Side chains at a nanobody interface with acylphosphatase

A tryptophan on a helix was the only aromatic residue at this site on an acylphosphatase from Pseudomonadota. The rest was largely a helical surface of alanines, leucines and threonines, with a few charged residues and some adjoining loops.

Target sequence: MQFQNILQFDKARWMMAKRLTIEGRVQGVGYRASFAGTALALGLAGWVRNRRNGAVEACIDGDAAAIETIILWAKRGPPAALVRNVTIEDAGELLLSDGSFKILPTQ

Starting nanobody sequence: EVQLVESGGGLVQPGRSLTLSCAASGSNVSDHWMGWYRQAPGKQRELVAAINSQSELYADSVKGRFTISRDNAKNSIYLQMNSLRPEDTALYYCARIGQPETSNGYWGQGTQVTVSS

Predicted complex (target, then binder):
């Protein structure tokens, strides 16, 4: 049934999208720019931003292998970063609309 | 047409070493994130290691024991697996990360690594 196949595909896509909260010395060290560069090289869509509490927050969507790869990268970050924790959550909604990757304003 | 061919698997005793090879044709390994994945019986496929021009990344379960590398002249990537354990037993796959073959679920045959007494 084509309808059933479409539903299975949609569920797989929802499970691929992730929201990351990155804590540590992660602002002012080139983290967002490096994250965005890595995401683009891996073909990922989404965004990354600073939070006023000092964390970096990101939403990523794309191929499962690319998502796994950037999560490993995020735990290390650029050389100047000191990442203490990365919280990973499934995105409940698809927040990505146009396939781009953006650095968003601080919230 | 891009093709990736894995080789080097086998049956080895715990504590021994193996080197896996992945020969690419149809594109340069230097132009992409490349990865090694494995799938053990009854488990989901997991990323083991990944490499691009600037970085080498490892799953926590293999860090310190496995090394991913690239030889641009042979258009190949490798996985050196040291201090092998029974839990490393799996089919090992090479892939270009974020490319249609991984998105379409194609993974090829893989190469079997069995670590047993």
């Amino acid at each position: 049934m084509q309808f059933q196949n479409i539903l299975q595909f949609d569920k797989a896509r929802w499970m691929m999208a992730k929201r990351l909260t990155i804590e540590g010395r992660v602002q002012g060290v080139g983290y967002r720019a490096s994250f965005a560069g890595t995401a683009l090289a891996l073909g990922l869509a989404g965004w990354v931003r600073n939070r006023r509490n000092g964390a970096v927050e990101a939403c990523i969507d794309g191929d499962a292998a690319a998502i796994e790869t950037i999560i490993l990268w995020a735990k290390r970050g650029p050389p100047a970063a000191l990442v203490r924790n990365v919280t990973i959550e499934d995105a409940g909604e698809l927040l990505l609309s146009d396939g781009s990757f953006k650095i968003l304003p601080t919230q | 047409e891009v093709q990736l061919v894995e080789s080097g698997g086998g049956l080895v005793q715990p504590g021994r070493s193996l080197t896996l090879s992945c020969a690419a044709s149809g594109s340069n390994v230097s132009d992409h994130w490349m990865g090694w994945y494995r799938q053990a019986p009854g488990k989901q496929r997991e990323l083991v290691a990944a490499i691009n021009s600037q970085s080498e990344l490892y799953a926590d379960s293999v860090k310190g024991r496995f090394t991913i590398s690239r030889d641009n002249a042979k258009n190949s990537i490798y996985l050196q697996m040291n201090s092998l354990r029974p839990e490393d037993t799996a089919l090992y796959y090479c892939a270009r990360i974020g490319q249609p073959e991984t998105s379409n679920g194609y993974w090829g045959q893989g190469t079997q690594v069995t670590v047993s007494s």

Every structure and binding outcome here was predicted by computation, and none was measured. Numbering runs sequentially along each chain and follows no antibody scheme.

In the starting model, binder W33 in CDR1 rested against target A41, L42 and T69, and binder I97 in CDR3 against target L42, A65, A66 and T69. In the binder's CDR2, L57 covered target T69, L72 and W73, while S55 hydrogen-bonded to target R76. From the framework, Y37 met target A65, and L47 lay across target E68, T69 and L72. Each variant carried a binder mutation made on the best design so far, the incumbent, and was compared with it.

Introducing T102E in CDR3 gave a decline in predicted binding. The threonine had made no lasting contact with the target, and with glutamate the binder could not be placed reliably. Repulsion from target D63 was one possible cause, but no specific lost contact explained the result.

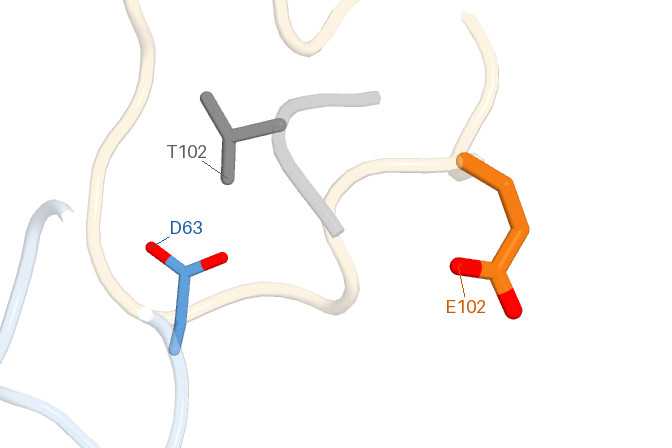
T102E laid onto the earlier design's pose near target D63, with the old side chain gray, the new one orange and target residues blue. The close-ups each come from a single predicted structure, whose polar contacts are dashed; the text goes by what most predictions agree on, which may be fewer bonds.

Relative to the incumbent, G98E in CDR3 made the modelled interaction weaker. The glycine had just grazed target L42 and D63, and the variant had no dependable binding geometry. A glutamate may have been too bulky for that spot, besides bringing its charge near an aspartate.

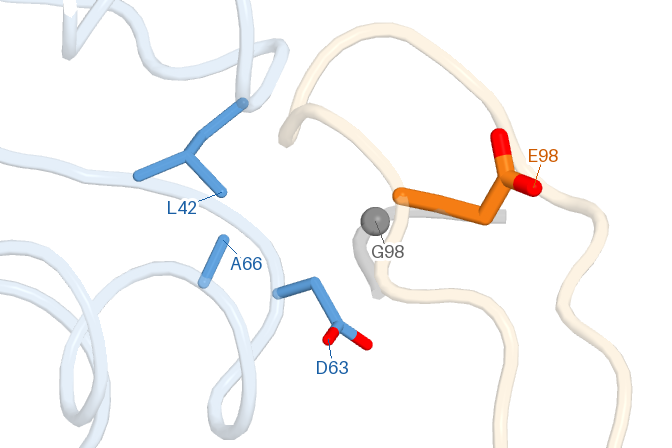
G98E laid onto the earlier design's pose, with target L42, D63 and A66.

Per the model, binding after A50Q in CDR2 moved downward. The alanine had lightly touched target T69, whereas glutamine left the arrangement of the complex uncertain. With several binder side chains already gathered around that threonine, there was probably little room for a longer, polar one.

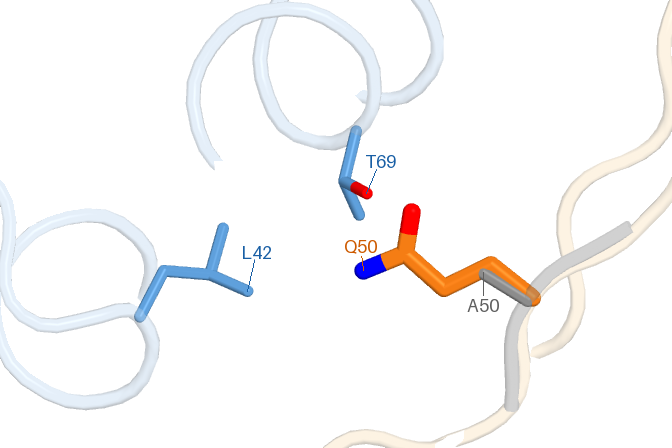
A50Q on the earlier design's pose, beside target L42 and T69.

With W33M in CDR1, the binder's predicted hold on the target loosened. Tryptophan had spanned target A41, L42 and T69, and the methionine variant found no convincing placement. Methionine is also hydrophobic, so the loss suggested that the breadth and rigidity of the indole ring mattered.

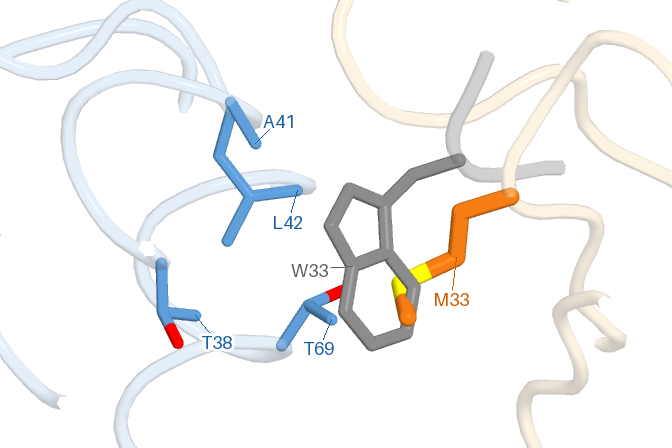
W33M with target T38, A41, L42 and T69.

Introducing A59M in CDR2 gave no real shift in predicted binding. The binder changed position, but methionine only brushed target L72, as alanine had done. The extra hydrophobic length apparently found nothing more to cover, and the mutation was not kept.

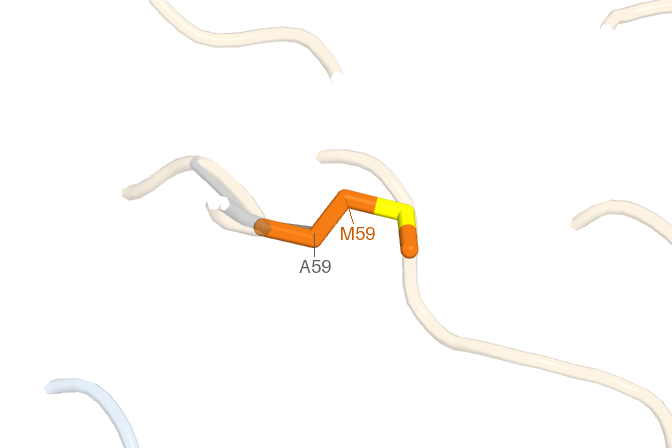
A59M, with the old binder laid onto the new pose and no target residue close enough to draw.

Compared with the incumbent, S103Y in CDR3 made the computed interaction neither appreciably stronger nor weaker. Neither serine nor tyrosine engaged the target steadily. The binder shifted and its framework W107 came against target A65, but this brought no clear benefit.

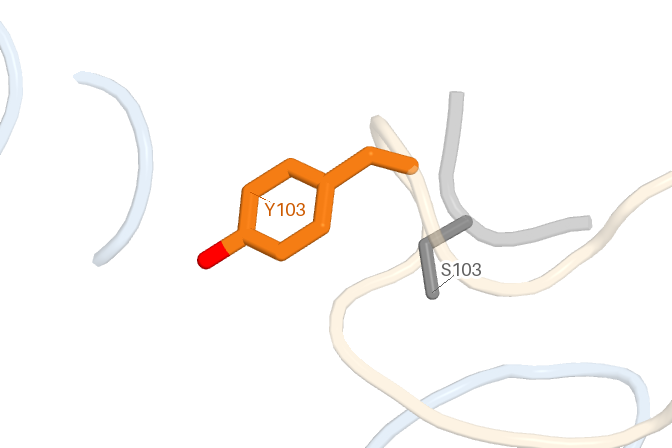
S103Y, with the old binder overlaid on the new pose and no target residue in drawing range.

Modelled binding after T102S in CDR3 stayed about level. Serine, like threonine, had no regular partner on the target, although the pose moved and binder R45 gained a salt bridge to target E68. The position seemed to tolerate a small hydroxyl side chain better than a glutamate. The starting design remained the incumbent.

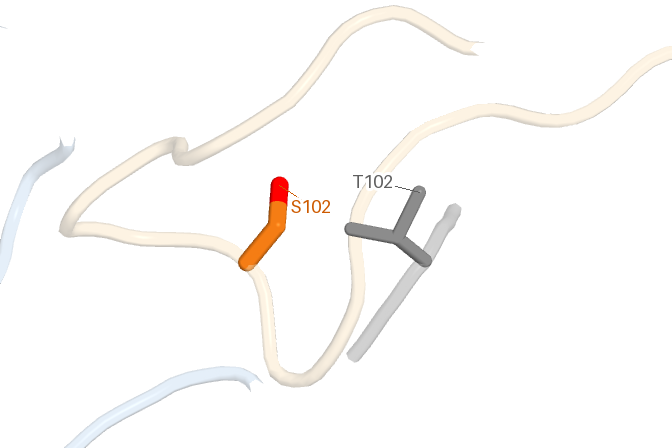
T102S, with the old binder placed on the new pose and no target residue near enough to show.

With S103R in CDR3, the predicted hold tightened, and this variant became the incumbent. Arginine made no persistent target contact, any more than serine had. The pose shifted and binder W107 settled on target A65, but tyrosine had produced that same contact without a gain. The contacts therefore did not explain the improvement, though the added positive charge may have contributed.

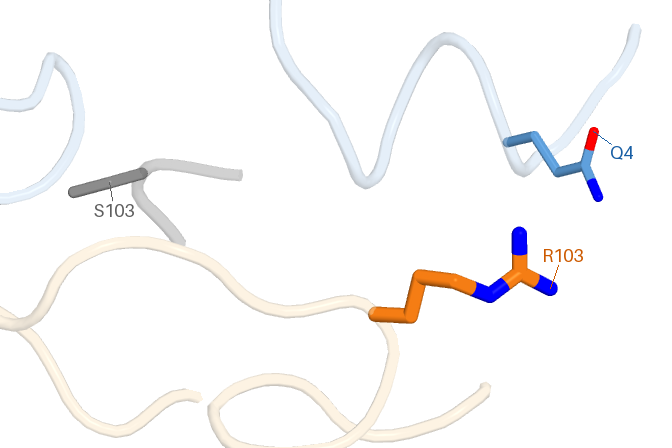
S103R, with the old binder laid onto the new pose and target Q4 drawn.

Introducing I97N in CDR3 brought a steep decline in predicted binding. Isoleucine had fitted against target L42, A65, A66 and T69, and with asparagine no trustworthy complex emerged. That patch is rich in methyl groups, which would presumably offer an amide little in exchange for the water it had to shed.

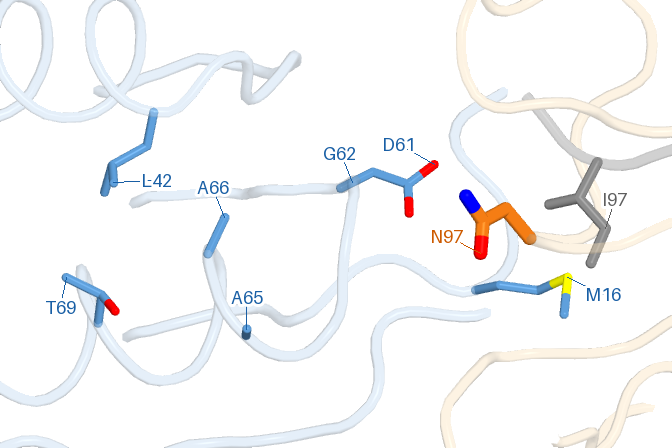
I97N among target residues including L42, A65, A66 and T69.

Relative to the incumbent, E56W in CDR2 made the modelled interaction weaker. Both residues hydrogen-bonded to target R76 through the binder's backbone. In the shifted pose, binder L57 regained contact with target T69 and binder P100 met target G43, so the contacts did not account for the decline. Losing a favorable negative charge near the arginine was one possibility.

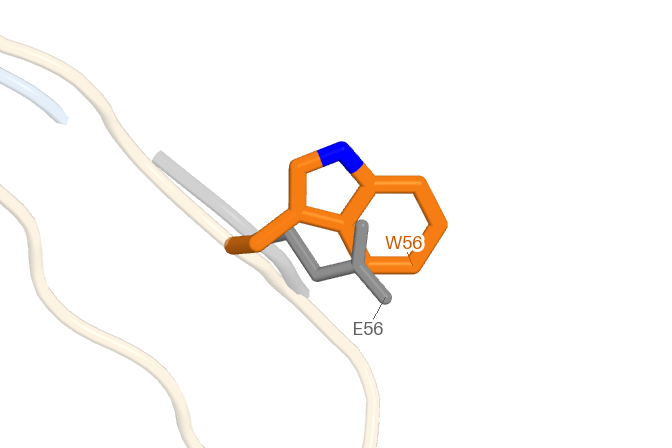
E56W, with no target residue close enough to draw.

Per the model, binding after E101V in CDR3 moved downward. Neither glutamate nor valine held a stable contact with the target, although the binder's position changed. The cause was unclear, but a hydrophobic, branched residue may have suited this part of the loop less well than a charged one.

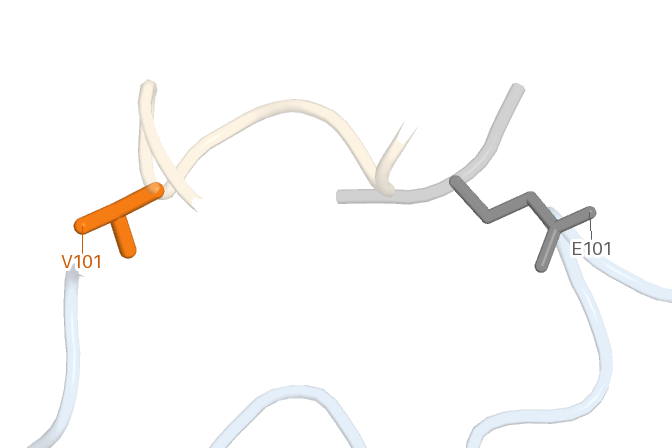
E101V, with the old binder overlaid on the new pose and no target residue in drawing range.

With E101I, the predicted hold loosened sharply. Although the glutamate had lacked a consistent target partner, its replacement left the binder without a reliable placement. Two similar hydrophobic residues had now fared poorly here, hinting at an indirect role for glutamate in the shape or solvation of CDR3.

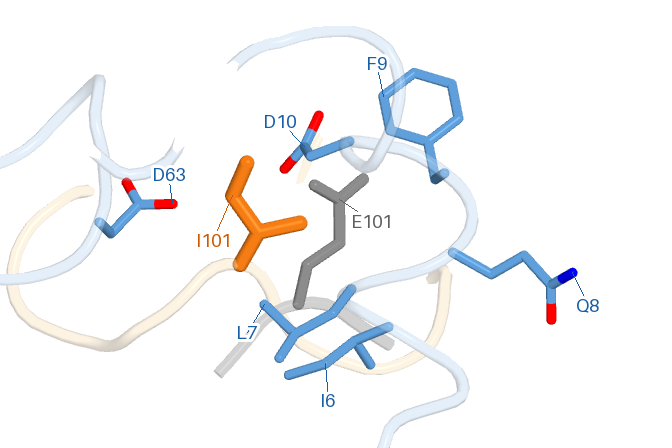
E101I with target I6, L7, Q8, F9, D10 and D63.

Introducing W33H in CDR1 gave a large decline in computed binding. In this incumbent, the tryptophan lay against target T38, L42 and T69, while the histidine variant had no well-defined docking. Histidine keeps an aromatic ring but is smaller and more polar. Taken with the methionine result, this suggested a need for a large, flat hydrophobic face.

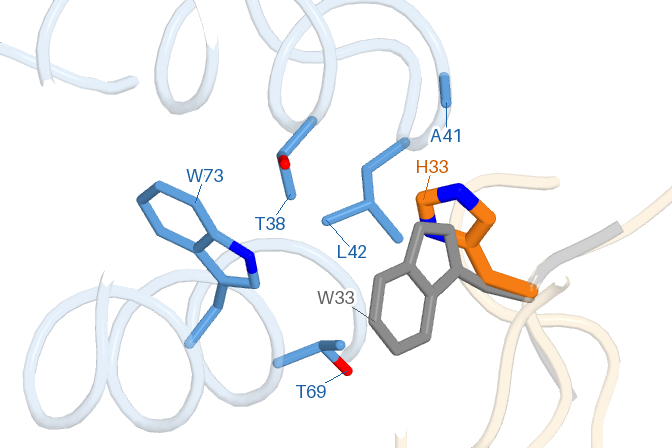
W33H on the earlier design's pose, with target T38, A41, L42, T69 and W73.

Against the incumbent, G98I in CDR3 made the predicted interaction far weaker. Glycine had skimmed target L42 and A66, and with isoleucine the complex could not be modelled with confidence. Since both a charged and a hydrophobic replacement had lost ground, the likely constraint was space, or a backbone shape that glycine adopts most easily.

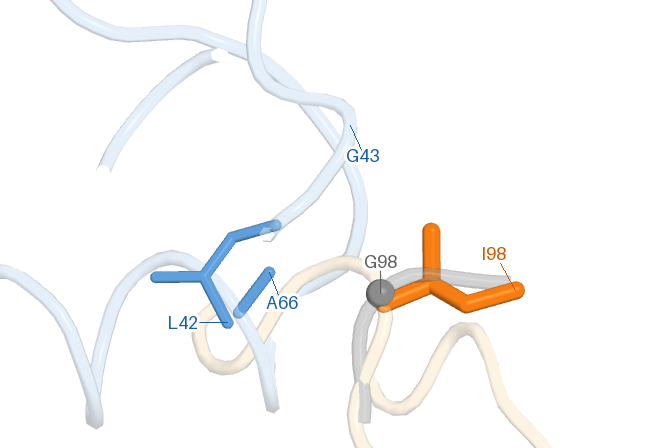
G98I on the earlier design's pose, with target L42, G43 and A66.

Modelled binding after I97S in CDR3 moved steeply downward. The isoleucine's contacts with target L42, A65, A66 and T69 gave way to an uncertain pose. Serine, like asparagine, is polar and probably could not replace the hydrocarbon surface that isoleucine had laid across this patch.

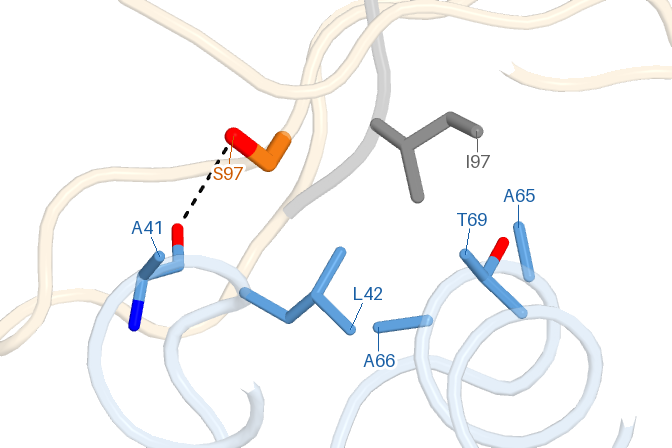
I97S with target A41, L42, A65, A66 and T69.

With A50G in CDR2, the computed hold loosened greatly. Alanine had made only glancing contact with target T69, yet without its methyl group the binder had no credible placement. Glycine may have left a gap or made the backbone too mobile. As glutamine had also done worse, the position appeared to call for a small side chain.

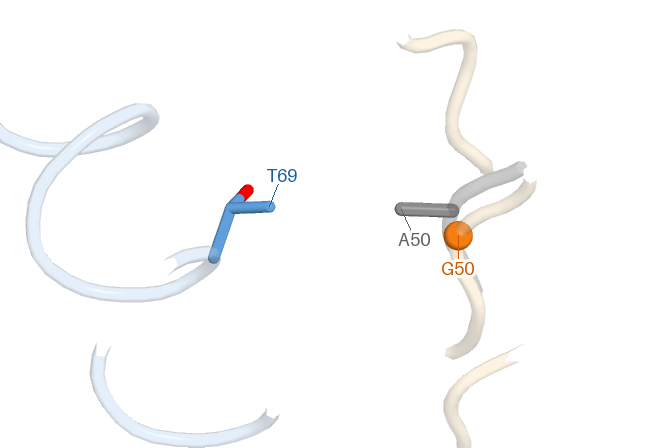
A50G beside target T69.

Introducing Q99D in CDR3 gave an improvement in predicted binding, and it joined S103R in the incumbent. Neither glutamine nor aspartate touched the target consistently, so direct contacts offered no explanation. The shorter, charged side chain may have favored a useful loop conformation.

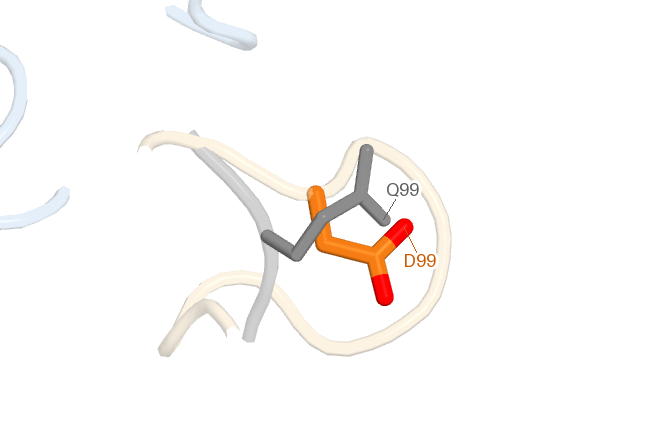
Binder Q99D, with no target residue near enough to show.

Relative to the incumbent, G105T in CDR3 made the modelled interaction much stronger, and it was kept. Glycine had had no steady partner, whereas threonine hydrogen-bonded to target D63 and rested on target A65. Its hydroxyl and methyl groups plausibly suited a spot where a carboxylate adjoined a small hydrophobic surface. Binder R103 also now lay against target G99 and hydrogen-bonded to its backbone, so part of the gain may have come from better seating of the loop.

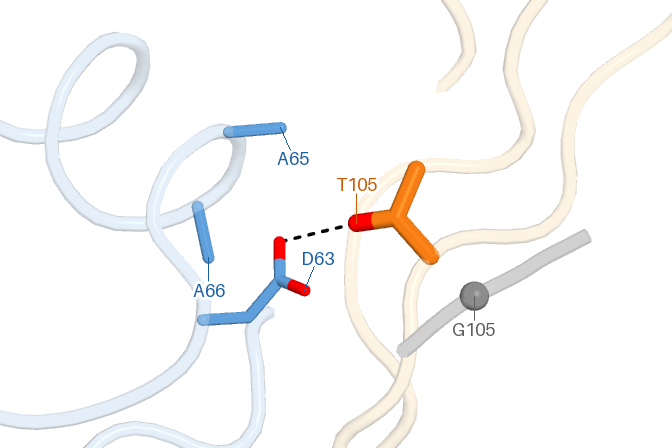
G105T with target D63, A65 and A66.

The best design overall was Q99D/S103R/G105T. It was predicted to bind far better than the start, and its interface was modelled with confidence.

Final nanobody sequence: EVQLVESGGGLVQPGRSLTLSCAASGSNVSDHWMGWYRQAPGKQRELVAAINSQSELYADSVKGRFTISRDNAKNSIYLQMNSLRPEDTALYYCARIGDPETRNTYWGQGTQVTVSS

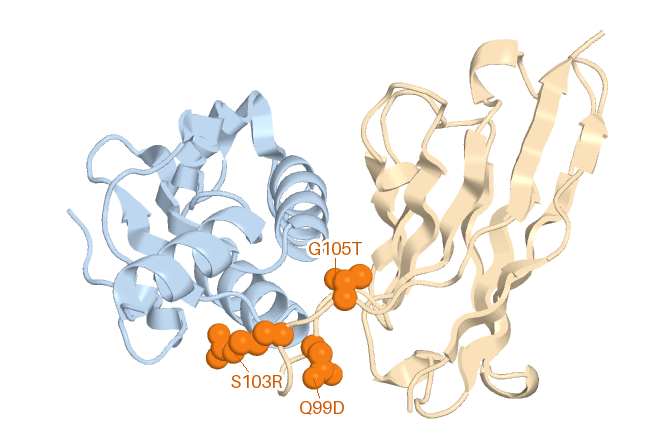
The whole final complex, with the target pale blue, the binder pale orange and the side chains of Q99D/S103R/G105T as orange spheres.

The predictions favored a hydrophobic cover over the target's helices, centered on target L42, A65 and T69. On the binder, this meant the broad ring of W33 and the branched aliphatic chain of I97. Binder L47 and L57 extended the cover to target L72, while Y37 and W107 met target A65, with Y37 also hydrogen-bonding to that residue's backbone and to target T69. These supporting positions were never varied, so their preferences remained untested.

Toward the target's loops, the predictions favored polar partners: threonine at binder position 105 for target D63, and arginine at 103, which in the final design reached the backbone of target G99. They also preferred acidic residues at binder positions 56, 99 and 101, for reasons the contacts left open. The changes to avoid were smaller or more polar residues at binder 33 and 97, added bulk at G98, a longer side chain or none at A50, valine or isoleucine at 101, tryptophan at 56 and glutamate at 102.